# Fitting a Nanobody to the Mixed Surface of BamE

The target was BamE, an outer membrane protein assembly factor from Pseudomonadota and part of the machinery that inserts barrel proteins into the bacterial outer membrane. Its binding site posed a mixed chemical problem. A greasy stretch of β-strand, rich in alanine, valine and phenylalanine, ran between patches of arginine and acidic residues. A binder had to cover the greasy part, pair with the charges, and leave few polar groups unsatisfied.

Nothing here was measured: the structures came from modelling, and binding was judged only by how a model scored each interface.

Target sequence: MAALKPGIGGDEIRSRFGPPASEWHNEDGTVTWEYPQGPEGLQCHMLTLNAVRVLTRVEQVLAEPYFARIEKGWTHDRVRRLLGRPRTAVFFPLKREEVWDWRIESSHPGTQVLFNVHFDEAGAVTGTSRSEQSPGG

Starting nanobody sequence: QVQLAESGGGLVQPGGSLRLSCSASGGDTVFGLMGWYRQAPGKQRELVASIYLSLDPITNYADSVKGRFTISRDNVEKRVYLEMNNLKPEDTAVYYCNAKGFRSEYWGQGTQVTVSS

Backbone model:
Amino acid sequence: MAALKPGIGGDEIRSRFGPPASEWHNEDGTVTWEYPQGPEGLQCHMLTLNAVRVLTRVEQVLAEPYFARIEKGWTHDRVRRLLGRPRTAVFFPLKREEVWDWRIESSHPGTQVLFNVHFDEAGAVTGTSRSEQSPGG
Amino acid sequence: QVQLAESGGGLVQPGGSLRLSCSASGGDTVFGLMGWYRQAPGKQRELVASIYLSLDPITNYADSVKGRFTISRDNVEKRVYLEMNNLKPEDTAVYYCNAKGFRSEYWGQGTQVTVSS
């Protein structure tokens, strides 16, 4: 996925990697396709194609430059558009918050790290955090 | 203590159908995603289908099962179903229920699905 070069056609991408998990139509007439590595993977690629369905940009969005863009007050849709589908999204009724998480690369062998986005009851981002998840269980 | 109970596996002819069920019980864990993985002998375990429990019921499917399998959830219970239609010999595997919560993940013991003439 990350080795794709701009200039490849959308039909070739779909033939090689299947249909995208999501498709967004941008205001400038381009289209963005989401290619996540599924719930267990560490990467999600956003492929942007121009109006004639030719690839112009490939972004691995589960990375610090993208995490840093998230601000208080962002909606579910805006976070979903930025990072793709989360590993899970859990609502905690007593705390009246919802937490979305993604698996991300860990600098510590043997640990699984999650990047978390916290939302209030109205669906607005209240903050982000990181947590560890032990393998197995 | 969280426990996942699978049911519905068995032996079926090619082209046949099966319905798997998984229910979660025990513990206070809140789950946000439930689904099914499968593992054939000598192969790595792979995602088959999953569905979010807490928000929009967005689904994920492996390419090999799209159009043939349907995952659904019970709105009242923490339970998910996998409807498997037009089964093929390559669908033969042990099917495992999986449930993910915040910082947590649980697996069922598995149920055998065998597609053979």
């Amino acid at each position: 996925m990350a080795a794709l070069k701009p200039g490849i056609g959308g039909d070739e991408i779909r033939s090689r990697f299947g249909p995208p998990a999501s498709e967004w139509h941008n205001e400038d007439g381009t289209v963005t396709w989401e290619y996540p590595q599924g719930p267990e993977g560490l990467q999600c690629h956003m492929l942007t194609l121009n109006a004639v369905r030719v690839l112009t940009r490939v972004e691995q969005v589960l990375a610090e430059p993208y995490f840093a863009r998230i601000e208080k007050g962002w909606t579910h849709d805006r976070v979903r558009r930025l990072l793709g589908r989360p590993r899970t999204a859990v609502f905690f009724p007593l705390k009246r918050e919802e937490v979305w998480d993604w698996r991300i690369e860990s600098s510590h062998p043997g640990t699984q790290v999650l990047f978390n986005v916290h939302f209030d009851e109205a669906g607005a981002v209240t903050g982000t955090s990181r947590s560890e998840q032990s393998p197995g269980g | 203590q969280v426990q996942l109970a699978e049911s519905g596996g068995g032996l079926v002819q090619p082209g046949g159908s099966l319905r798997l069920s998984c229910s979660a019980s025990g513990g206070d864990t809140v789950f946000g995603l439930m689904g099914w993985y499968r593992q054939a002998p000598g192969k790595q375990r792979e995602l088959v289908a999953s569905i979010y429990l807490s928000l929009d019921p967005i689904t994920n499917y492996a390419d090999s099962v799209k159009g043939r399998f349907t995952i659904s959830r019970d709105n009242v219970e923490k339970r998910v179903y996998l409807e498997m239609n037009n089964l093929k010999p390559e669908d033969t595997a042990v099917y495992y229920c999986n449930a993910k919560g915040f910082r947590s993940e649980y697996w069922g013991q598995g149920t055998q699905v065998t597609v053979s003439s």

Residues are numbered sequentially along each chain as shown, not by an antibody numbering scheme.

## The starting contacts

All three CDRs of the starting nanobody touched the target. In CDR1, V30 lay against the target's V90, and L33 met P39 and T88. In CDR2, Y52 hydrogen-bonded to the backbone of P86, S54 did the same with A89, L55 packed on W100, and I58 sat on R85. In CDR3, K100 formed a salt bridge with E40, while F102 packed on F92, V99 and N116. This was the first parent sequence.

## CDR3 position 102 and the CDR2 tip

The first design carried two swaps, S to D at position 50 in CDR2 and F to R at position 102 in CDR3. The pair was predicted to bind more tightly, and it became the parent sequence. S50 had only grazed the target's P39, and D50 made no steady contact at all. At position 102, the phenylalanine's packing on V99 gave way to a salt bridge with D101 and hydrogen bonds to N116 and S131. R102 still touched F92, and its backbone hydrogen-bonded to R87 and Q133. Arginine probably suited this spot because its positive charge could pair with D101, but the swaps came together, so neither can claim the gain.

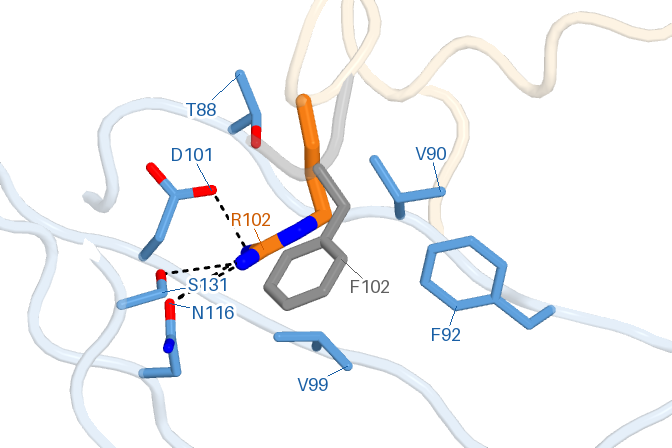
F to R at position 102, with the old side chain in gray, the new one in orange and the target's residues, including F92, V99, D101 and N116, in blue. These views use one predicted model apiece and draw its polar contacts as dashes; a bond that most other predictions lack is treated as absent in the text.

The next design made one swap, L to F at position 55, near the tip of CDR2. Computed binding went down, and the parent sequence stayed. L55 had packed on the target's F91 and E121, with its backbone hydrogen-bonded to E98. F55 covered F91, E98 and E121, but that backbone bond was gone. Its loss may have outweighed the extra ring contact.

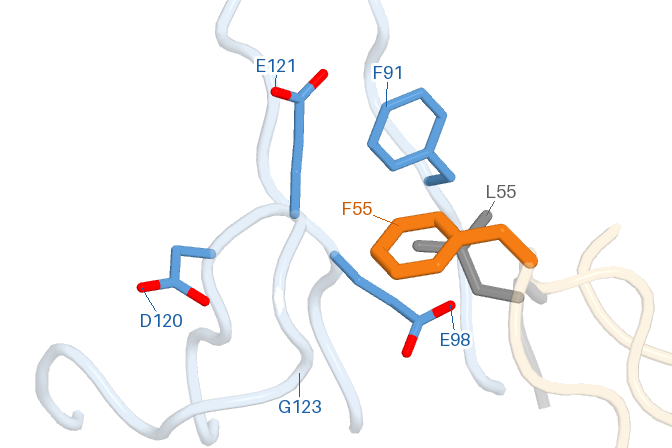
L to F at position 55, drawn with the target's F91, E98, D120, E121 and G123.

Position 102 then went from R to W, a swap the calculation disfavored, so R102 was kept. W102 spread over the target's F92, V99, D101, N116 and H118 and retained a hydrogen bond to N116. It gave up the salt bridge with D101 and the bonds to R87, Q133 and S131. The likely cost was charge: tryptophan is large and aromatic, but it cannot neutralize an acid.

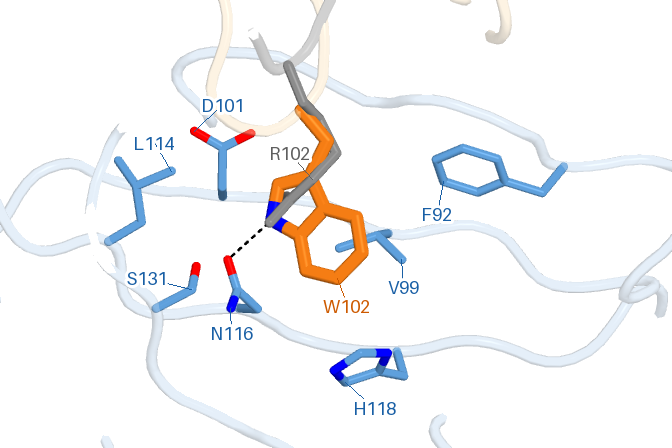
R to W at position 102, drawn with the target's F92, V99, D101, L114, N116, H118 and S131.

## CDR1 position 32 and its surroundings

In CDR1, G became R at position 32. This design was computed to be strongly unfavorable and was dropped. G32 had made only slight contact with the target's A89 and V90. With R32, the model settled on no reliable placement, so there were no new contacts to read. Glycine has no side chain, and there may have been little room for one here.

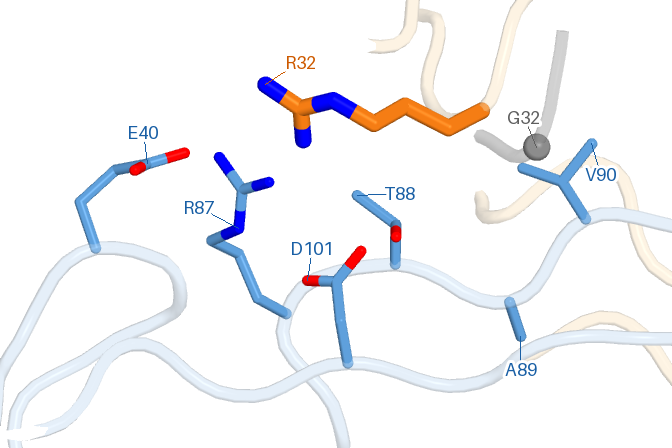
G to R at position 32, drawn with the target's E40, R87, T88, A89, V90 and D101.

Back in CDR3, R became N at position 102. The result was expected to be a far weaker binder, and the parent sequence was unchanged. R102 had joined D101, N116, S131 and F92 of the target, whereas N102 came with no dependable pose. Asparagine is short and neutral, so it offered neither a charge for D101 nor much greasy surface for F92, which may be why it did so poorly.

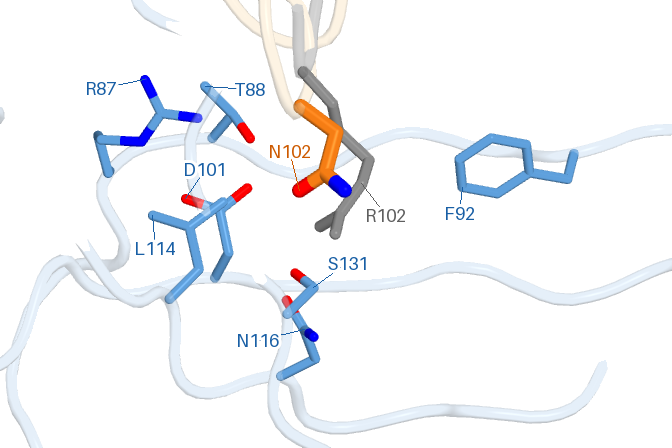
R to N at position 102, drawn with the target's R87, T88, F92, D101, L114, N116 and S131.

Two CDR2 swaps followed together, L to F at position 55 and I to D at position 58. The pair was predicted to bind more weakly and was not kept. I58 had rested on the target's R80, and D58 formed a salt bridge with that same arginine. F55 shifted to H76, A89, E98 and W100, again without the leucine's backbone bond to E98. Pairing opposite charges at R80 was sensible chemistry, yet it did not lift the design above its parent. L55F had also scored worse alone, so the effect of D58 remains unclear.

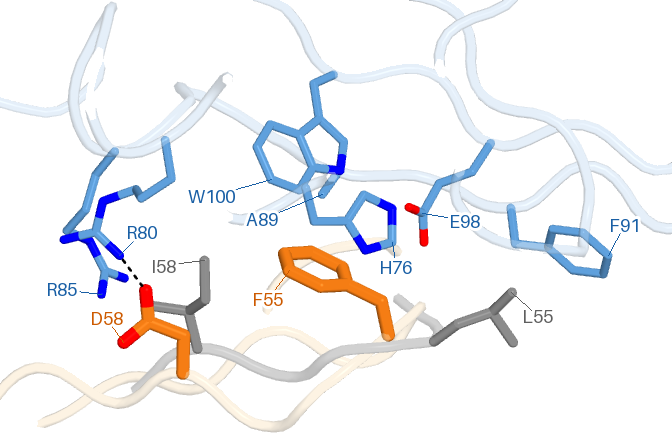
L to F at position 55 and I to D at position 58, drawn with the target's H76, R80, R85, A89, F91, E98 and W100.

Another double design placed Y at position 33 in CDR1 and at position 55 in CDR2, replacing L at both. It was strongly disfavored by the calculation, and both leucines stayed. L33 had brushed the target's R87, while L55 held F91, E121 and the backbone link to E98. No trustworthy pose emerged for the double variant, so the contacts cannot show which tyrosine did the harm. Both added bulk and a polar hydroxyl where a compact greasy side chain had been.

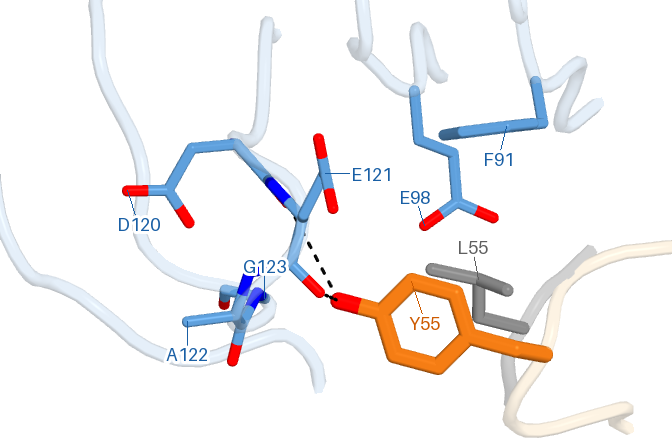
L to Y at position 55, drawn with the target's F91, E98, D120, E121, A122 and G123.

G to T at position 32 returned to CDR1 with a much smaller side chain than arginine's. Computed binding still went down sharply, and glycine remained. The site beside A89 and V90 was the same, and once more the model gave no pose worth reading. Since threonine is neutral and modest in size, charge alone is unlikely to explain the trouble with R32; a side chain of any kind may have been unwelcome.

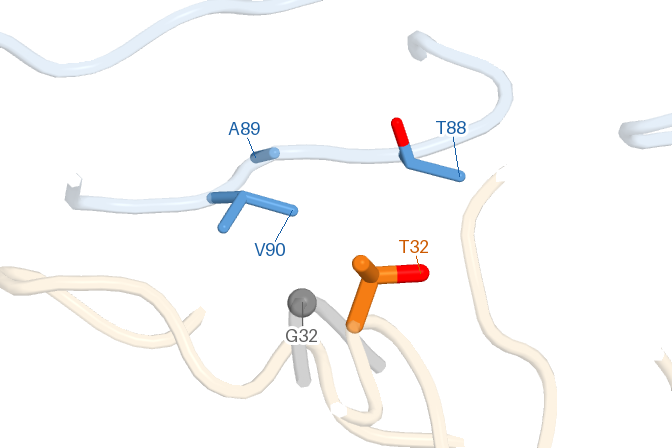
G to T at position 32, drawn with the target's T88, A89 and V90.

## The CDR1 edge and CDR3 again

At position 30, on the edge of CDR1, V became I. This swap was computed to be favorable, and I30 entered the parent sequence. V30 had packed on the target's V90 alone; I30 reached both V90 and F92. The simplest reading is that a slightly larger greasy side chain covered more of a greasy strand.

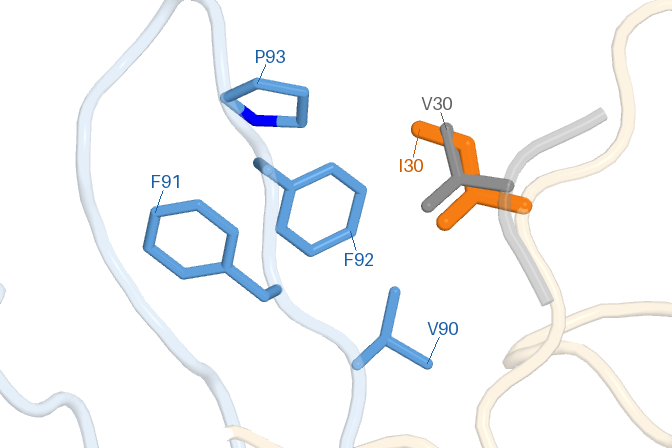
V to I at position 30, drawn with the target's V90, F91, F92 and P93.

R to K at position 102 kept the positive charge but changed the group carrying it. The design was expected to be a weaker binder, and R102 stayed. K102 preserved the salt bridge with D101, the hydrogen bond to N116, the backbone bond to R87 and the packing on F92. It lost S131 and V90, and I30 no longer touched F92. Charge was evidently not the whole story; arginine's broader group can form more hydrogen bonds than lysine's single amine.

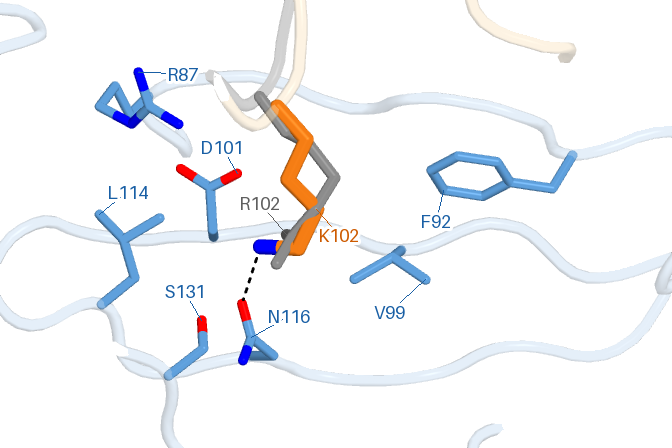
R to K at position 102, drawn with the target's R87, F92, V99, D101, L114, N116 and S131.

The next design combined G to S at position 32 with R to F at position 102. Together they were predicted to bind far more weakly, and neither was carried forward. G32 had lain close to the target's T88, A89 and V90, and R102 had held D101, N116 and S131. The model offered no confident arrangement for the pair, so this design could not say which swap was at fault.

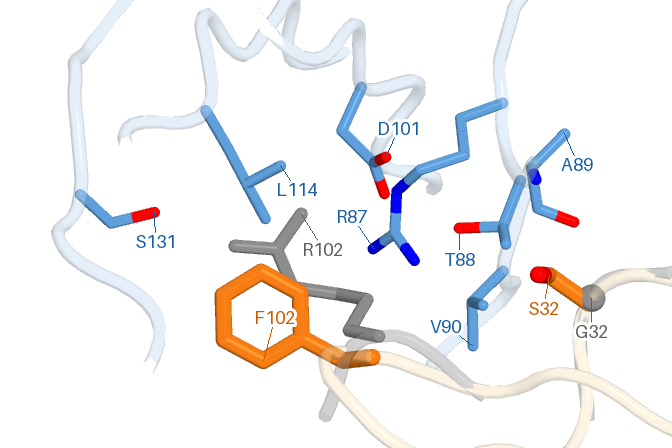
G to S at position 32 and R to F at position 102, laid onto the earlier design's pose, with the target's R87, T88, A89, V90, D101, L114 and S131.

R to F at position 102 was then made alone. Computed binding held about level, and the parent sequence kept its arginine. F102 packed on the target's F92 and V99 but gave up the polar network around D101. Elsewhere, L33 gained a backbone hydrogen bond to T88, while L55 lost its contacts with F91 and E98. Greasy packing seems to have roughly offset the lost charge pairing. The result also points to S32, or its combination with F102, as the problem in the previous design.

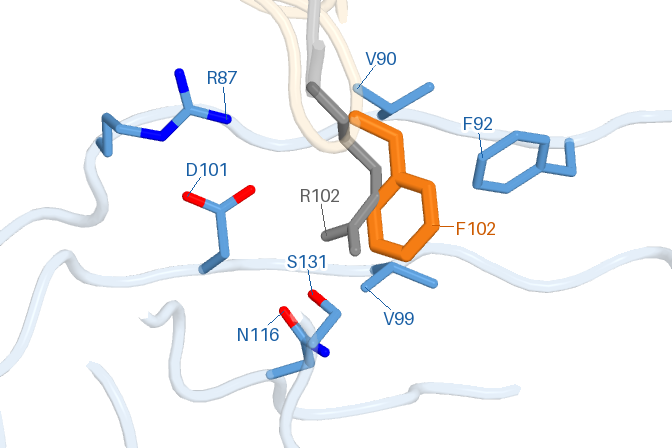
R to F at position 102, drawn with the target's R87, V90, F92, V99, D101, N116 and S131.

## The CDR2 turn and its neighbours

At position 54 in CDR2, S became G. The swap was strongly favored by the calculation, and G54 joined the parent sequence. S54 had packed on the target's A89. G54 instead made a backbone-to-backbone hydrogen bond with A89, and G32 in CDR1 gained one with the same residue. Removing the side chain may have let the loop backbone come closer to the strand.

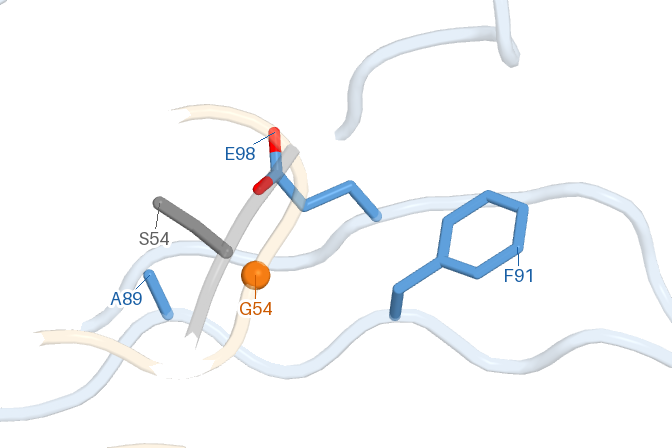
S to G at position 54, drawn with the target's A89, F91 and E98.

Position 30 was revisited with I to L. The design was predicted to bind about as well as its parent, so I30 stayed. L30 kept the contacts with the target's V90 and F92 and added P93. The two side chains are equally greasy and the same size, which fits the near tie.

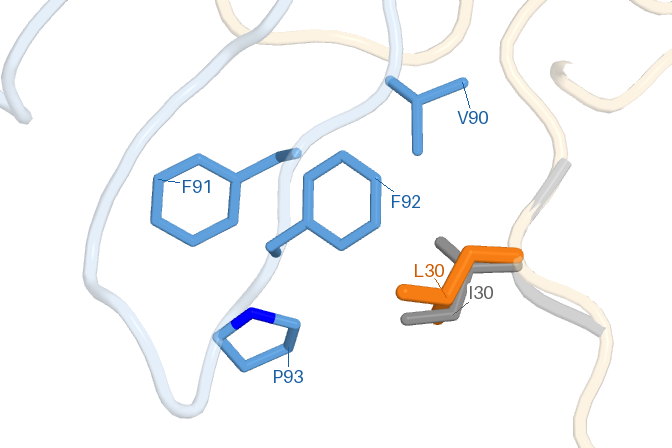
I to L at position 30, drawn with the target's V90, F91, F92 and P93.

G to W at position 32 put the largest natural side chain into CDR1. It was computed to be severely unfavorable and was rejected. G32 now had a backbone hydrogen bond with A89 to lose, and W32 yielded no reliable pose. Bulk beside A89 is the likeliest objection, in line with the other swaps here.

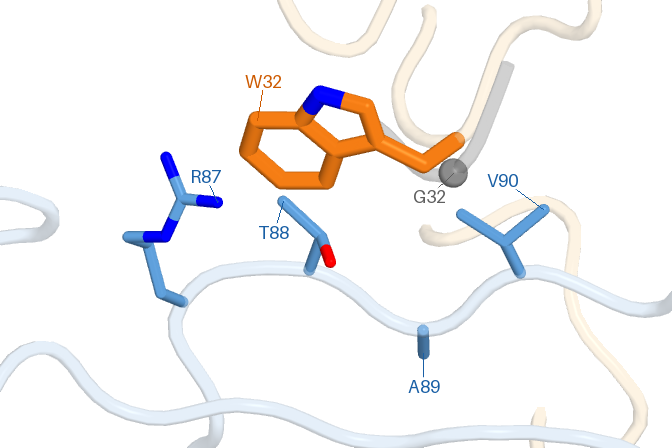
G to W at position 32, drawn with the target's R87, T88, A89 and V90.

In CDR2, L became S at position 53. A far weaker binder was expected, and L53 was retained. The leucine had only lightly touched the target's A89, and S53 had no dependable pose, so the contacts do not explain so large a drop. Perhaps the greasy side chain mattered more to the loop itself than to the target.

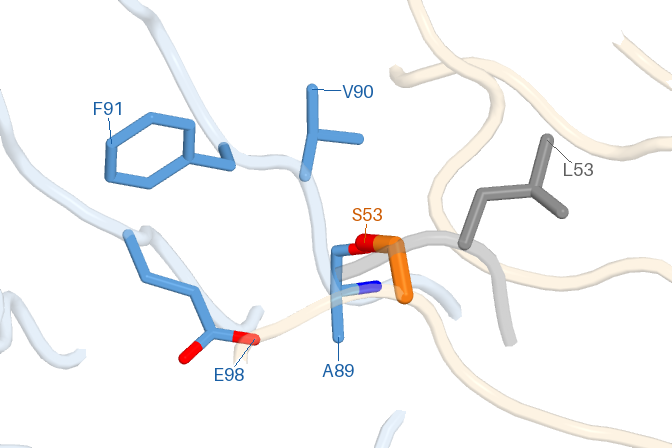
L to S at position 53, drawn with the target's A89, V90, F91 and E98.

G to E at position 54 sent computed binding down steeply, and glycine was kept. G54 had been joined to A89 backbone to backbone; with E54, no trustworthy pose remained. A long, charged side chain was probably a poor match for this close, greasy stretch.

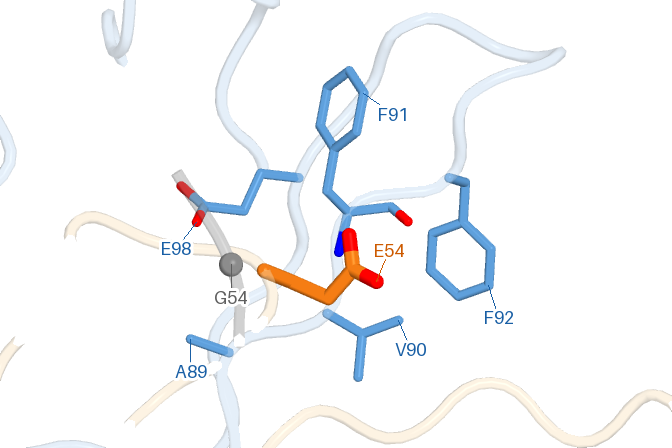
G to E at position 54, laid onto the earlier design's pose, with the target's A89, V90, F91, F92 and E98.

Finally, I became Y at position 58, at the end of CDR2 facing a target helix. The calculation found no real difference, and I58 remained. The isoleucine had packed on the target's R80. Y58 kept that contact, added W100 and hydrogen-bonded to D77, while the binder's D56 gained a hydrogen bond to H76. Why these additions brought no predicted gain is not clear from the contacts.

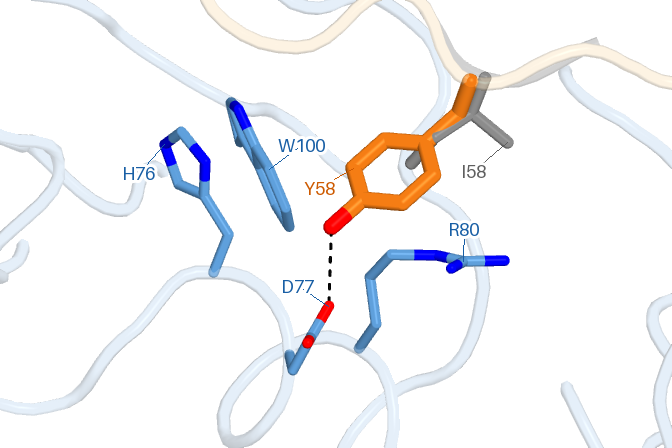
I to Y at position 58, drawn with the target's H76, D77, R80 and W100.

## The final sequence

The best design differed from the start by V30I, S50D, S54G and F102R, and was predicted to bind far more tightly.

Final nanobody sequence: QVQLAESGGGLVQPGGSLRLSCSASGGDTIFGLMGWYRQAPGKQRELVADIYLGLDPITNYADSVKGRFTISRDNVEKRVYLEMNNLKPEDTAVYYCNAKGRRSEYWGQGTQVTVSS

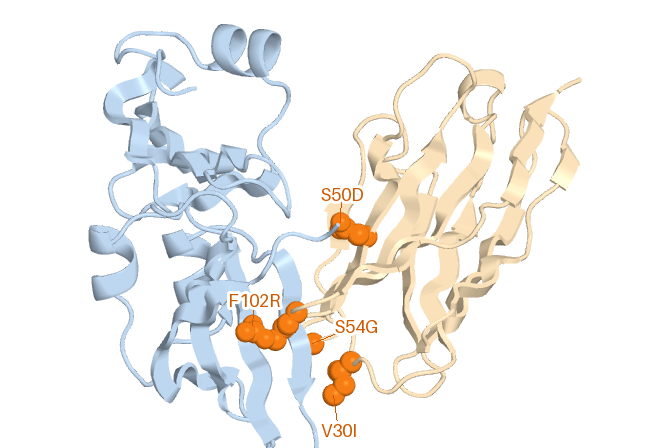
The whole final complex, with the target in pale blue, the binder in pale orange and the side chains that differ from the start as orange spheres.

## What this target wants from a binder

The predictions favored a close backbone approach to the target's A89. Glycine at binder positions 32 and 54 allowed it: R, T and W each failed badly at 32, as did S alongside F102, while at 54 both S and E scored worse than G. Side chains at these two positions are best avoided.

Around that contact, the greasy strand called for aliphatic side chains. At position 30, I beat V and matched L against V90 and F92. Leucine served best at 55, where F scored worse alone and Y failed in a pair with Y33. L53 also seemed important, for reasons the contacts left open.

Position 102 favored either arginine, which paired with D101 and bonded to N116 and S131, or phenylalanine, which packed on F92 and V99. W and K fell short, and N did far worse. At 58, I and Y were about equal over R80, and D was tried only beside F55.

D50 ended in a salt bridge with R85, but it arrived together with R102, so its own value was never isolated. K100 paired with E40 and Y52 covered R85 and P86; neither was varied, so their importance is only an inference from the modelled contacts.